The target is the ribonuclease E inhibitor RraB from Alteromonadaceae: MIENKLRCLSNSGFDLSGQRRIEFEFYMTTKVSLDKLFSKLNVQDGSAQLIRRKLKSGGYSLRVRCQVYCNSKHIGEWLSFYTIVGRECNAILENWRFVVRT

The starting binder is an antibody Fv: VH: EVQLVESGGGLVQPGGSLRLSCAASGFTGYILATHWVRQAPGKGLEWVASIFTVTGNTYYADSVKGRFTISADTSKNTAYLQMNSLRAEDTAVYYCARVVFYRGAPIMAYWGQGTLVTVSS VL: DIQMTQSPSSLSASVGDRVTITCRASQSIYNVLAWYQQKPGKAPKLLIYSASTLQSGVPSRFSGSRSGTDFTLTISSLQPEDFATYYCQQDYSTYDTFGQGTKVEIK

Numbering is sequential along each chain. Binder residues are marked VH or VL, and unmarked residues belong to the target. All structures are computer models, and the binding outcomes are predicted from them rather than measured.

The site centers on a target helix running from Ser72 to Glu88. VH covers its hydrophobic face, including Trp78, Phe81 and Ile84. VL meets the start of the helix, around Lys73 and His74, along with nearby Tyr69 and Gly18. Each variant is built on the best design so far and compared with it.

## Variant 1: VH 106 and VL 94

VH P106E with VL T94L is expected to reduce affinity sharply. VH Pro106, in CDR-H3, rests against Glu77, while VL Thr94, in CDR-L3, only grazes Ser72 and Lys73. The variant cannot be placed reliably on the target. Repulsion between the new glutamate and Glu77 is a plausible cause, though the leucine may contribute.

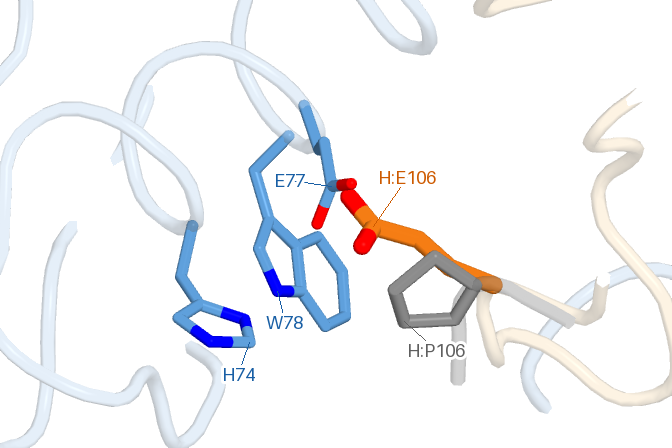
VH P106E near His74, Glu77 and Trp78, overlaid on the earlier pose, with the old side chain gray, the new one orange and target residues blue. Dashes in these pictures mark polar contacts in a single prediction; only those that persist from model to model count as bonds in the text.

## Variant 2: VH 31, 53, 101 and VL 31

Combining VH I31Y, T53L and F101P with VL N31Y is predicted to be very harmful, and no dependable complex emerges. VH Ile31 and Thr53 merely brush Ile84. However, proline removes the CDR-H3 ring that packs against Trp78 and Phe81, and tyrosine replaces a CDR-L1 asparagine hydrogen-bonded to Tyr69. Either change could matter.

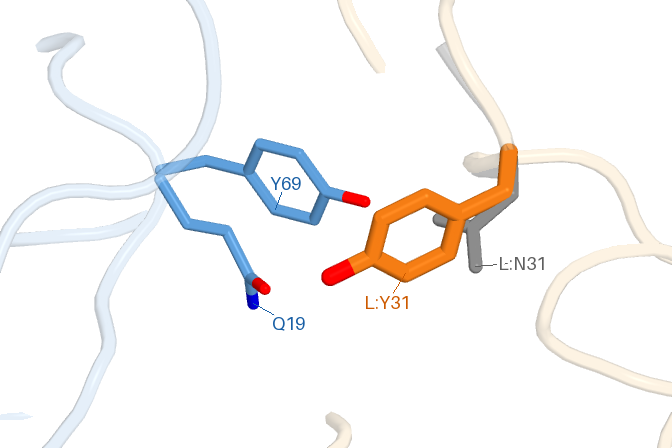
VL N31Y near Gln19 and Tyr69, overlaid on the earlier pose.

## Variant 3: VH 101 and VL 32

With VH F101N and VL V32T, predicted affinity is much lower and the binding mode is uncertain. Both mutations put polar groups at packing positions: VH Phe101 lies against Trp78 and Phe81, and VL Val32, in CDR-L1, against Tyr69 and His74. These aromatic surfaces probably prefer nonpolar partners.

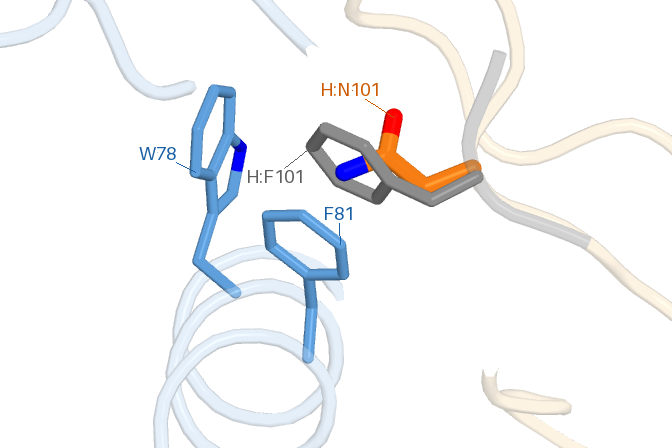
VH F101N beside Trp78 and Phe81, overlaid on the earlier pose.

## Variant 4: VH 30 and VL 92

VH Y30F and VL Y92R together are expected to hurt badly. VH Tyr30, in CDR-H1, lies across Gln44, Phe81, Ile84 and Val85 and hydrogen-bonds to Glu88, which phenylalanine cannot do. In CDR-L3, arginine replaces a ring packed against Tyr69. Without a credible model of the complex, the causes remain unresolved.

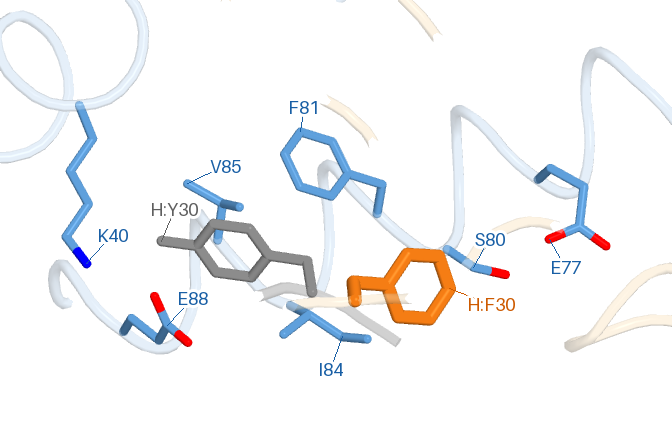
VH Y30F among Lys40, Phe81, Ile84, Val85 and Glu88.

## Variant 5: VH 30 and 104

Predicted affinity is far lower for VH Y30K with VH G104F, and the orientation on the target is unclear. Lysine could pair with Glu88, but gives up the ring and brings positive charge toward Lys40. VH Gly104, in CDR-H3, skims Asp45 and Trp78, where a phenyl group may not fit.

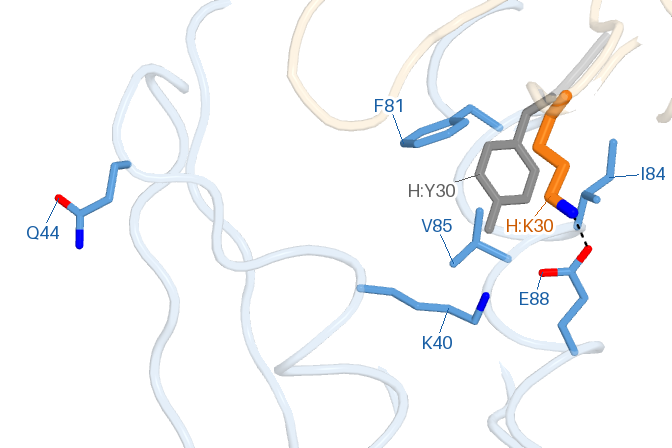
VH Y30K near Lys40, Gln44, Phe81 and Glu88.

## Variant 6: VH 31, 33, 101 and VL 94

VH I31V, A33S and F101W with VL T94N are expected to enhance affinity greatly. VH Trp101 keeps the packing on Trp78 and Phe81, reaches Asp45 and hydrogen-bonds to the Gln44 backbone, something its indole NH allows. VL Asn94 turns a glancing contact into hydrogen bonds with Ser72 and the Lys73 backbone. In CDR-H1, VH Val31 and Ser33 make little or no contact.

Elsewhere, VH Tyr59 bonds to Ser72, VH Gly104 pairs backbone to backbone with Gln44, and VH Pro106 meets Trp78. The tryptophan and asparagine are the likeliest contributors, though neither is tested alone. All four mutations are carried forward.

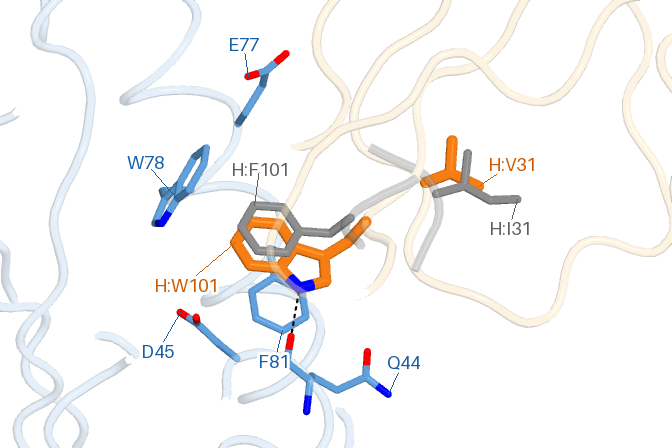
VH F101W and I31V, with Gln44, Asp45, Trp78 and Phe81.

## Variant 7: VH 30, 54, 106 and VL 91

VH Y30L, V54R and P106N with VL D91Q are predicted to be severely harmful, leaving no trustworthy complex. Leucine cannot hydrogen-bond to Glu88. Arginine replaces a compact CDR-H2 valine against Ser80, Thr83 and Ile84, and asparagine replaces the proline on Glu77 and Trp78. In CDR-L3, glutamine cannot keep the salt bridge to Lys73. The blame cannot be apportioned.

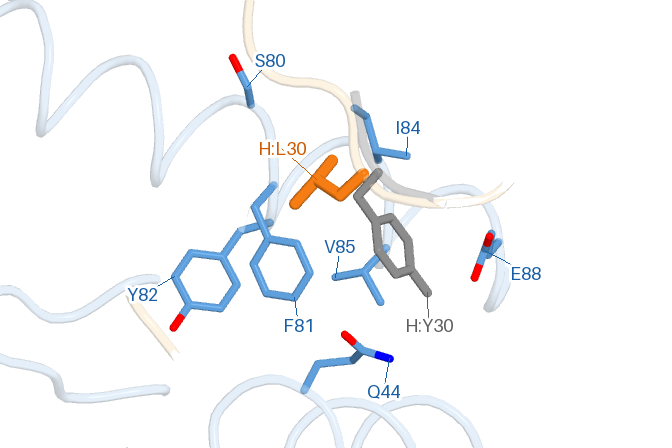
VH Y30L near Phe81, Ile84, Val85 and Glu88, overlaid on the earlier pose.

## Variant 8: VH 30 and VL 31

VH Y30E with VL N31A is expected to hurt. VH Glu30 gains a salt bridge to Lys40, but packs only on Phe81 and Ile84 and sits close to the like-charged Glu88. VL Ala31 cannot hydrogen-bond to Tyr69, and the VL Asp91 backbone lets go of Lys73. The new ion pair apparently does not offset these losses.

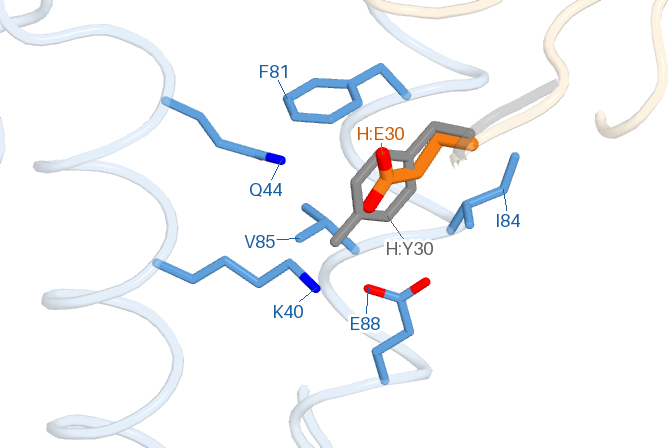
VH Y30E with Lys40, Phe81, Ile84 and Glu88.

## Variant 9: VH 30 and 59

VH Y30R with VH Y59H is predicted to be harmless but brings no gain, so neither is kept. VH Arg30 packs on Phe81, Ile84 and Val85 and forms a salt bridge with Glu88, while VH His59, in CDR-H2, preserves the bond to Ser72. The bridge may be offset by nearby Lys40 and by the loss of the VH Gly104–Gln44 and VH Pro106–Trp78 contacts.

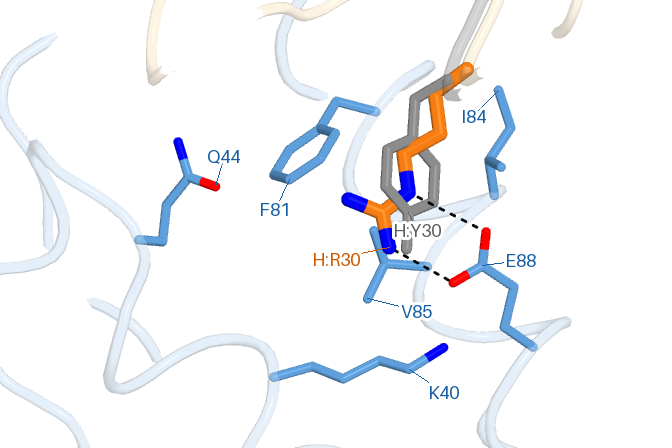
VH Y30R with Lys40, Phe81, Ile84 and Glu88.

## Variant 10: VH 30 and 99

For VH Y30W with VH V99T, predicted affinity is lower. Tryptophan reproduces the tyrosine's packing and its hydrogen bond to Glu88, and VH Thr99, in CDR-H3, grazes Glu77 as valine does. The contacts do not explain the decline.

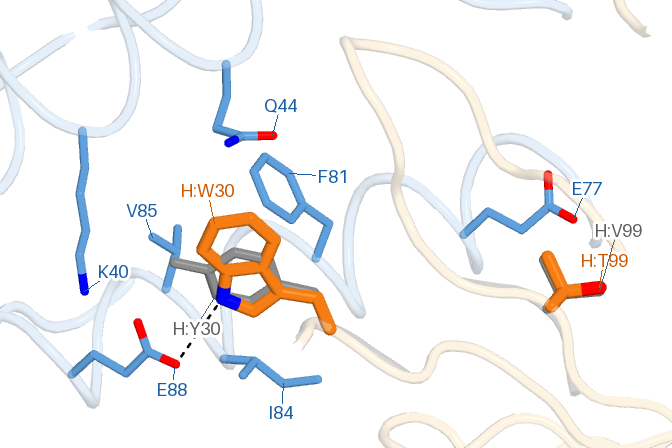
VH Y30W and V99T, with Glu77, Phe81, Ile84 and Glu88.

## Variant 11: VH 31, 101 and VL 30, 32

VH V31D and W101F with VL Y30G and V32Y are expected to reduce affinity drastically, and no convincing complex forms. Phenylalanine cannot bond to the Gln44 backbone, but it serves in the starting design, so the other mutations probably contribute. Aspartate brings charge near Ile84, glycine strips a CDR-L1 ring from Gly18 and Tyr69, and the new tyrosine may crowd Tyr69.

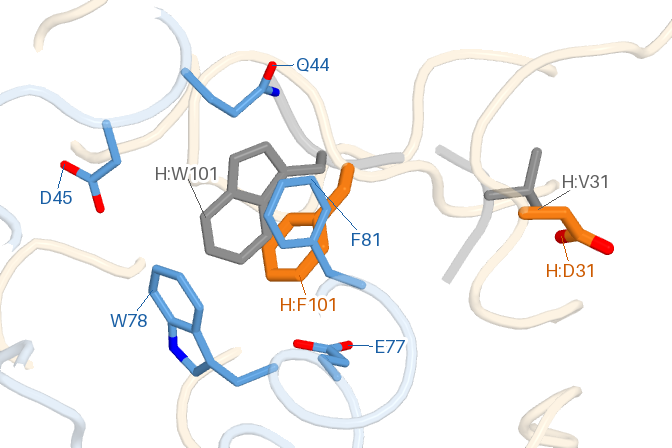
VH W101F and V31D, with Gln44, Asp45, Trp78 and Phe81.

## Variant 12: VH 52 and VL 30

VH F52V with VL Y30L is expected to help. In CDR-H2, VH Phe52 lies against Lys73 and Glu77, whereas valine settles on Gly76. The smaller side chain may let the helix approach more closely, since VH Ser33 now hydrogen-bonds to Glu77 and the VH Val54 backbone to Ser80.

VL Leu30 still packs on Gly18 and Tyr69 but cannot bond to the Gly18 backbone. VH Pro106 leaves Glu77, and backbone bonds from VL Asp91 to Lys73 and VL Tyr92 to His74 lapse. Both mutations enter the best design so far.

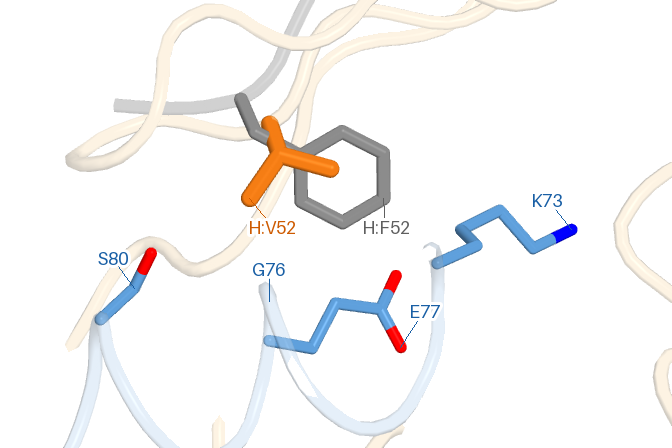
VH F52V with Lys73, Gly76, Glu77 and Ser80.

## Variant 13: VL 30 and 91

Predicted affinity is higher with VL L30Y and D91S. The restored tyrosine regains its bond to the Gly18 backbone. Serine gives up the salt bridge to Lys73, but removes a negative charge near Glu77, and its backbone bonds to both Lys73 and His74. With VL Asp96 available to pair with Lys73, the extra acid may be dispensable.

The VL Tyr92 backbone regains His74, although VL Tyr92 and Asn94 lose bonds to the backbones of Gly18 and Ser72, respectively. Both mutations are retained.

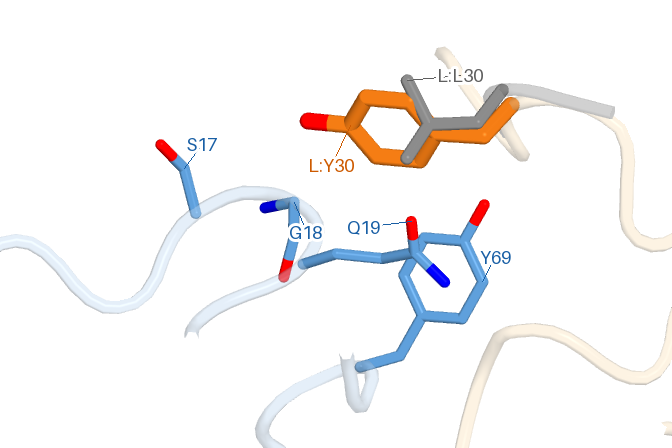
VL L30Y with Ser17, Gly18, Gln19 and Tyr69.

## Variant 14: VH 30, 57 and VL 92, 94

VH Y30R and N57D with VL Y92L and N94G are predicted to be harmful. Arginine again pairs with Glu88 near Lys40, as in the neutral variant 9, which suggests the cost lies elsewhere. VH Asp57, in CDR-H2, loses the asparagine's bond to Glu3. VL Leu92 still packs on Tyr69 but loses the backbone bond to His74. VL Gly94 gives up the bonds to Ser72 and Lys73, and the VL Ser91 and Ser93 backbones also release Lys73.

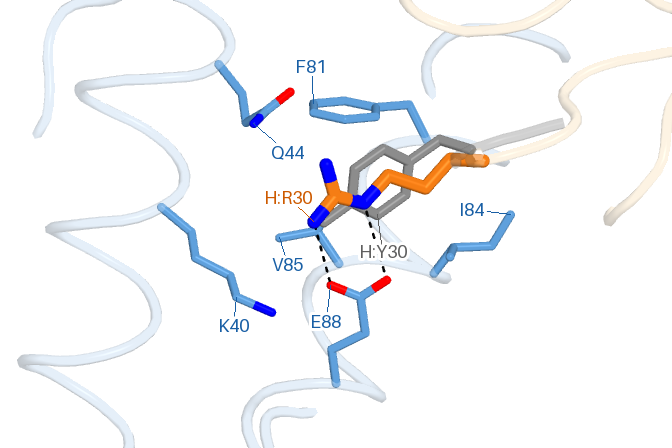
VH Y30R with Lys40, Gln44, Phe81 and Glu88.

## Variant 15: VH 33 and VL 91

VH S33N with VL S91Q leaves predicted affinity essentially unchanged, and neither is adopted. Asparagine bonds to Glu77 as serine does, and VH Pro106 regains contact there. VL 91 holds Lys73 and His74 through its backbone, which probably explains why glutamine is tolerated in this setting.

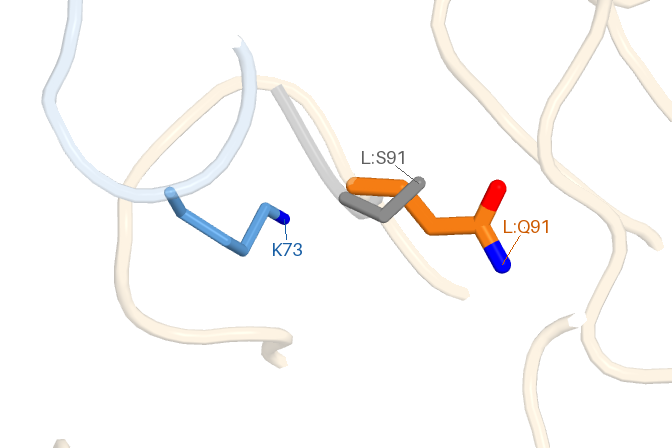
VL S91Q beside Lys73.

## Variant 16: VH 30 and 59

Pairing VH Y30W with VH Y59H is expected neither to help nor to hurt, so the best design so far stands. Tryptophan again matches the tyrosine's contacts, hinting that VH V99T is the liability in variant 10, although the backgrounds differ. Histidine keeps the bond to Ser72 but loses that to the Lys73 backbone. In possible compensation, VH Thr55 packs on Gly76 and Leu79, and VL Asn94 bonds to the Ser72 backbone.

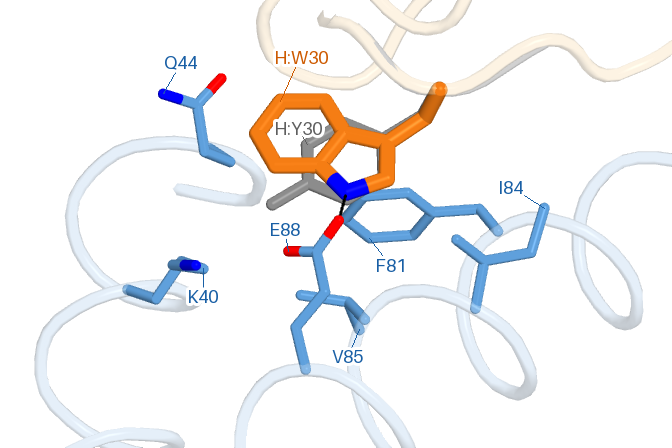
VH Y30W with Gln44, Phe81, Ile84 and Glu88.

## Variant 17: VH 30, 104 and VL 30, 92

VH Y30Q and G104S with VL Y30H and Y92S are predicted to be harmless, with no advantage, and are not kept. VH Gln30 packs less widely but bonds to Gln44 and Glu88, and VH Ser104 adds bonds to Asp45 and the Gly46 backbone. VL His30 loses the bond to Gly18, and VL Ser92 loses its hold on Tyr69 and His74. The VL Ser91 and Ser93 backbones release Lys73, while that of VL Asn94 takes it up. Gains and losses appear to cancel.

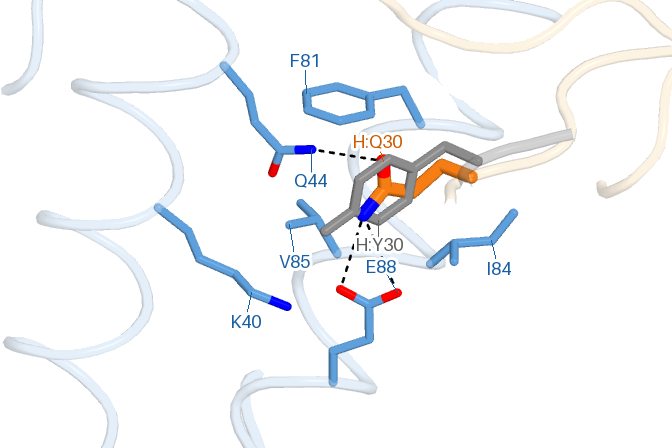
VH Y30Q with Gln44, Phe81, Ile84 and Glu88.

## The resulting design

Variant 13 is the best overall, with a confidently modeled interface and much higher predicted affinity than the start. It carries VH I31V, A33S, F52V and F101W, and VL D91S and T94N.

Its sequence is: VH: EVQLVESGGGLVQPGGSLRLSCAASGFTGYVLSTHWVRQAPGKGLEWVASIVTVTGNTYYADSVKGRFTISADTSKNTAYLQMNSLRAEDTAVYYCARVVWYRGAPIMAYWGQGTLVTVSS VL: DIQMTQSPSSLSASVGDRVTITCRASQSIYNVLAWYQQKPGKAPKLLIYSASTLQSGVPSRFSGSRSGTDFTLTISSLQPEDFATYYCQQSYSNYDTFGQGTKVEIK

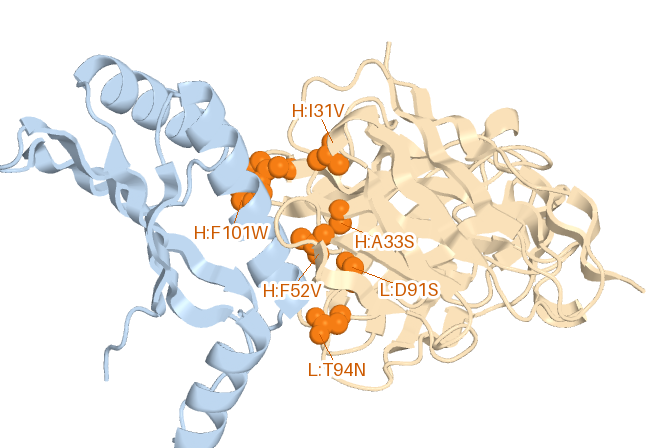
The final complex, with the target pale blue, the binder pale orange and side chains that differ from the start as orange spheres.

## What the target asks of a binder

The predictions favor side chains that cover the helix's hydrophobic face while hydrogen-bonding at its edges. At VH 101 this means an aromatic ring, preferably tryptophan, against Trp78 and Phe81. At VH 30 it means packing on Phe81 and Ile84 while engaging Glu88: tyrosine does this, and tryptophan, arginine and glutamine each appear in neutral variants. Close to the helix, the models favor valine at VH 52 and 54, and serine or asparagine at VH 33 for Glu77.

At the start of the helix, they favor a polar network of VH Tyr59, VL Asn94 and the CDR-L3 backbone, with a neutral residue at VL 91 and VL Asp96 pairing with Lys73. VL Tyr30, Asn31, Val32 and Tyr92 surround Tyr69.

Since mutations are always tested in combination, the cautions are inferences. The predictions argue against acids near Glu77 or Glu88, loss of the ring at VH 101, bulk at VH 104 or VL 32, and removal of the polar side chains at VL 31 and 94.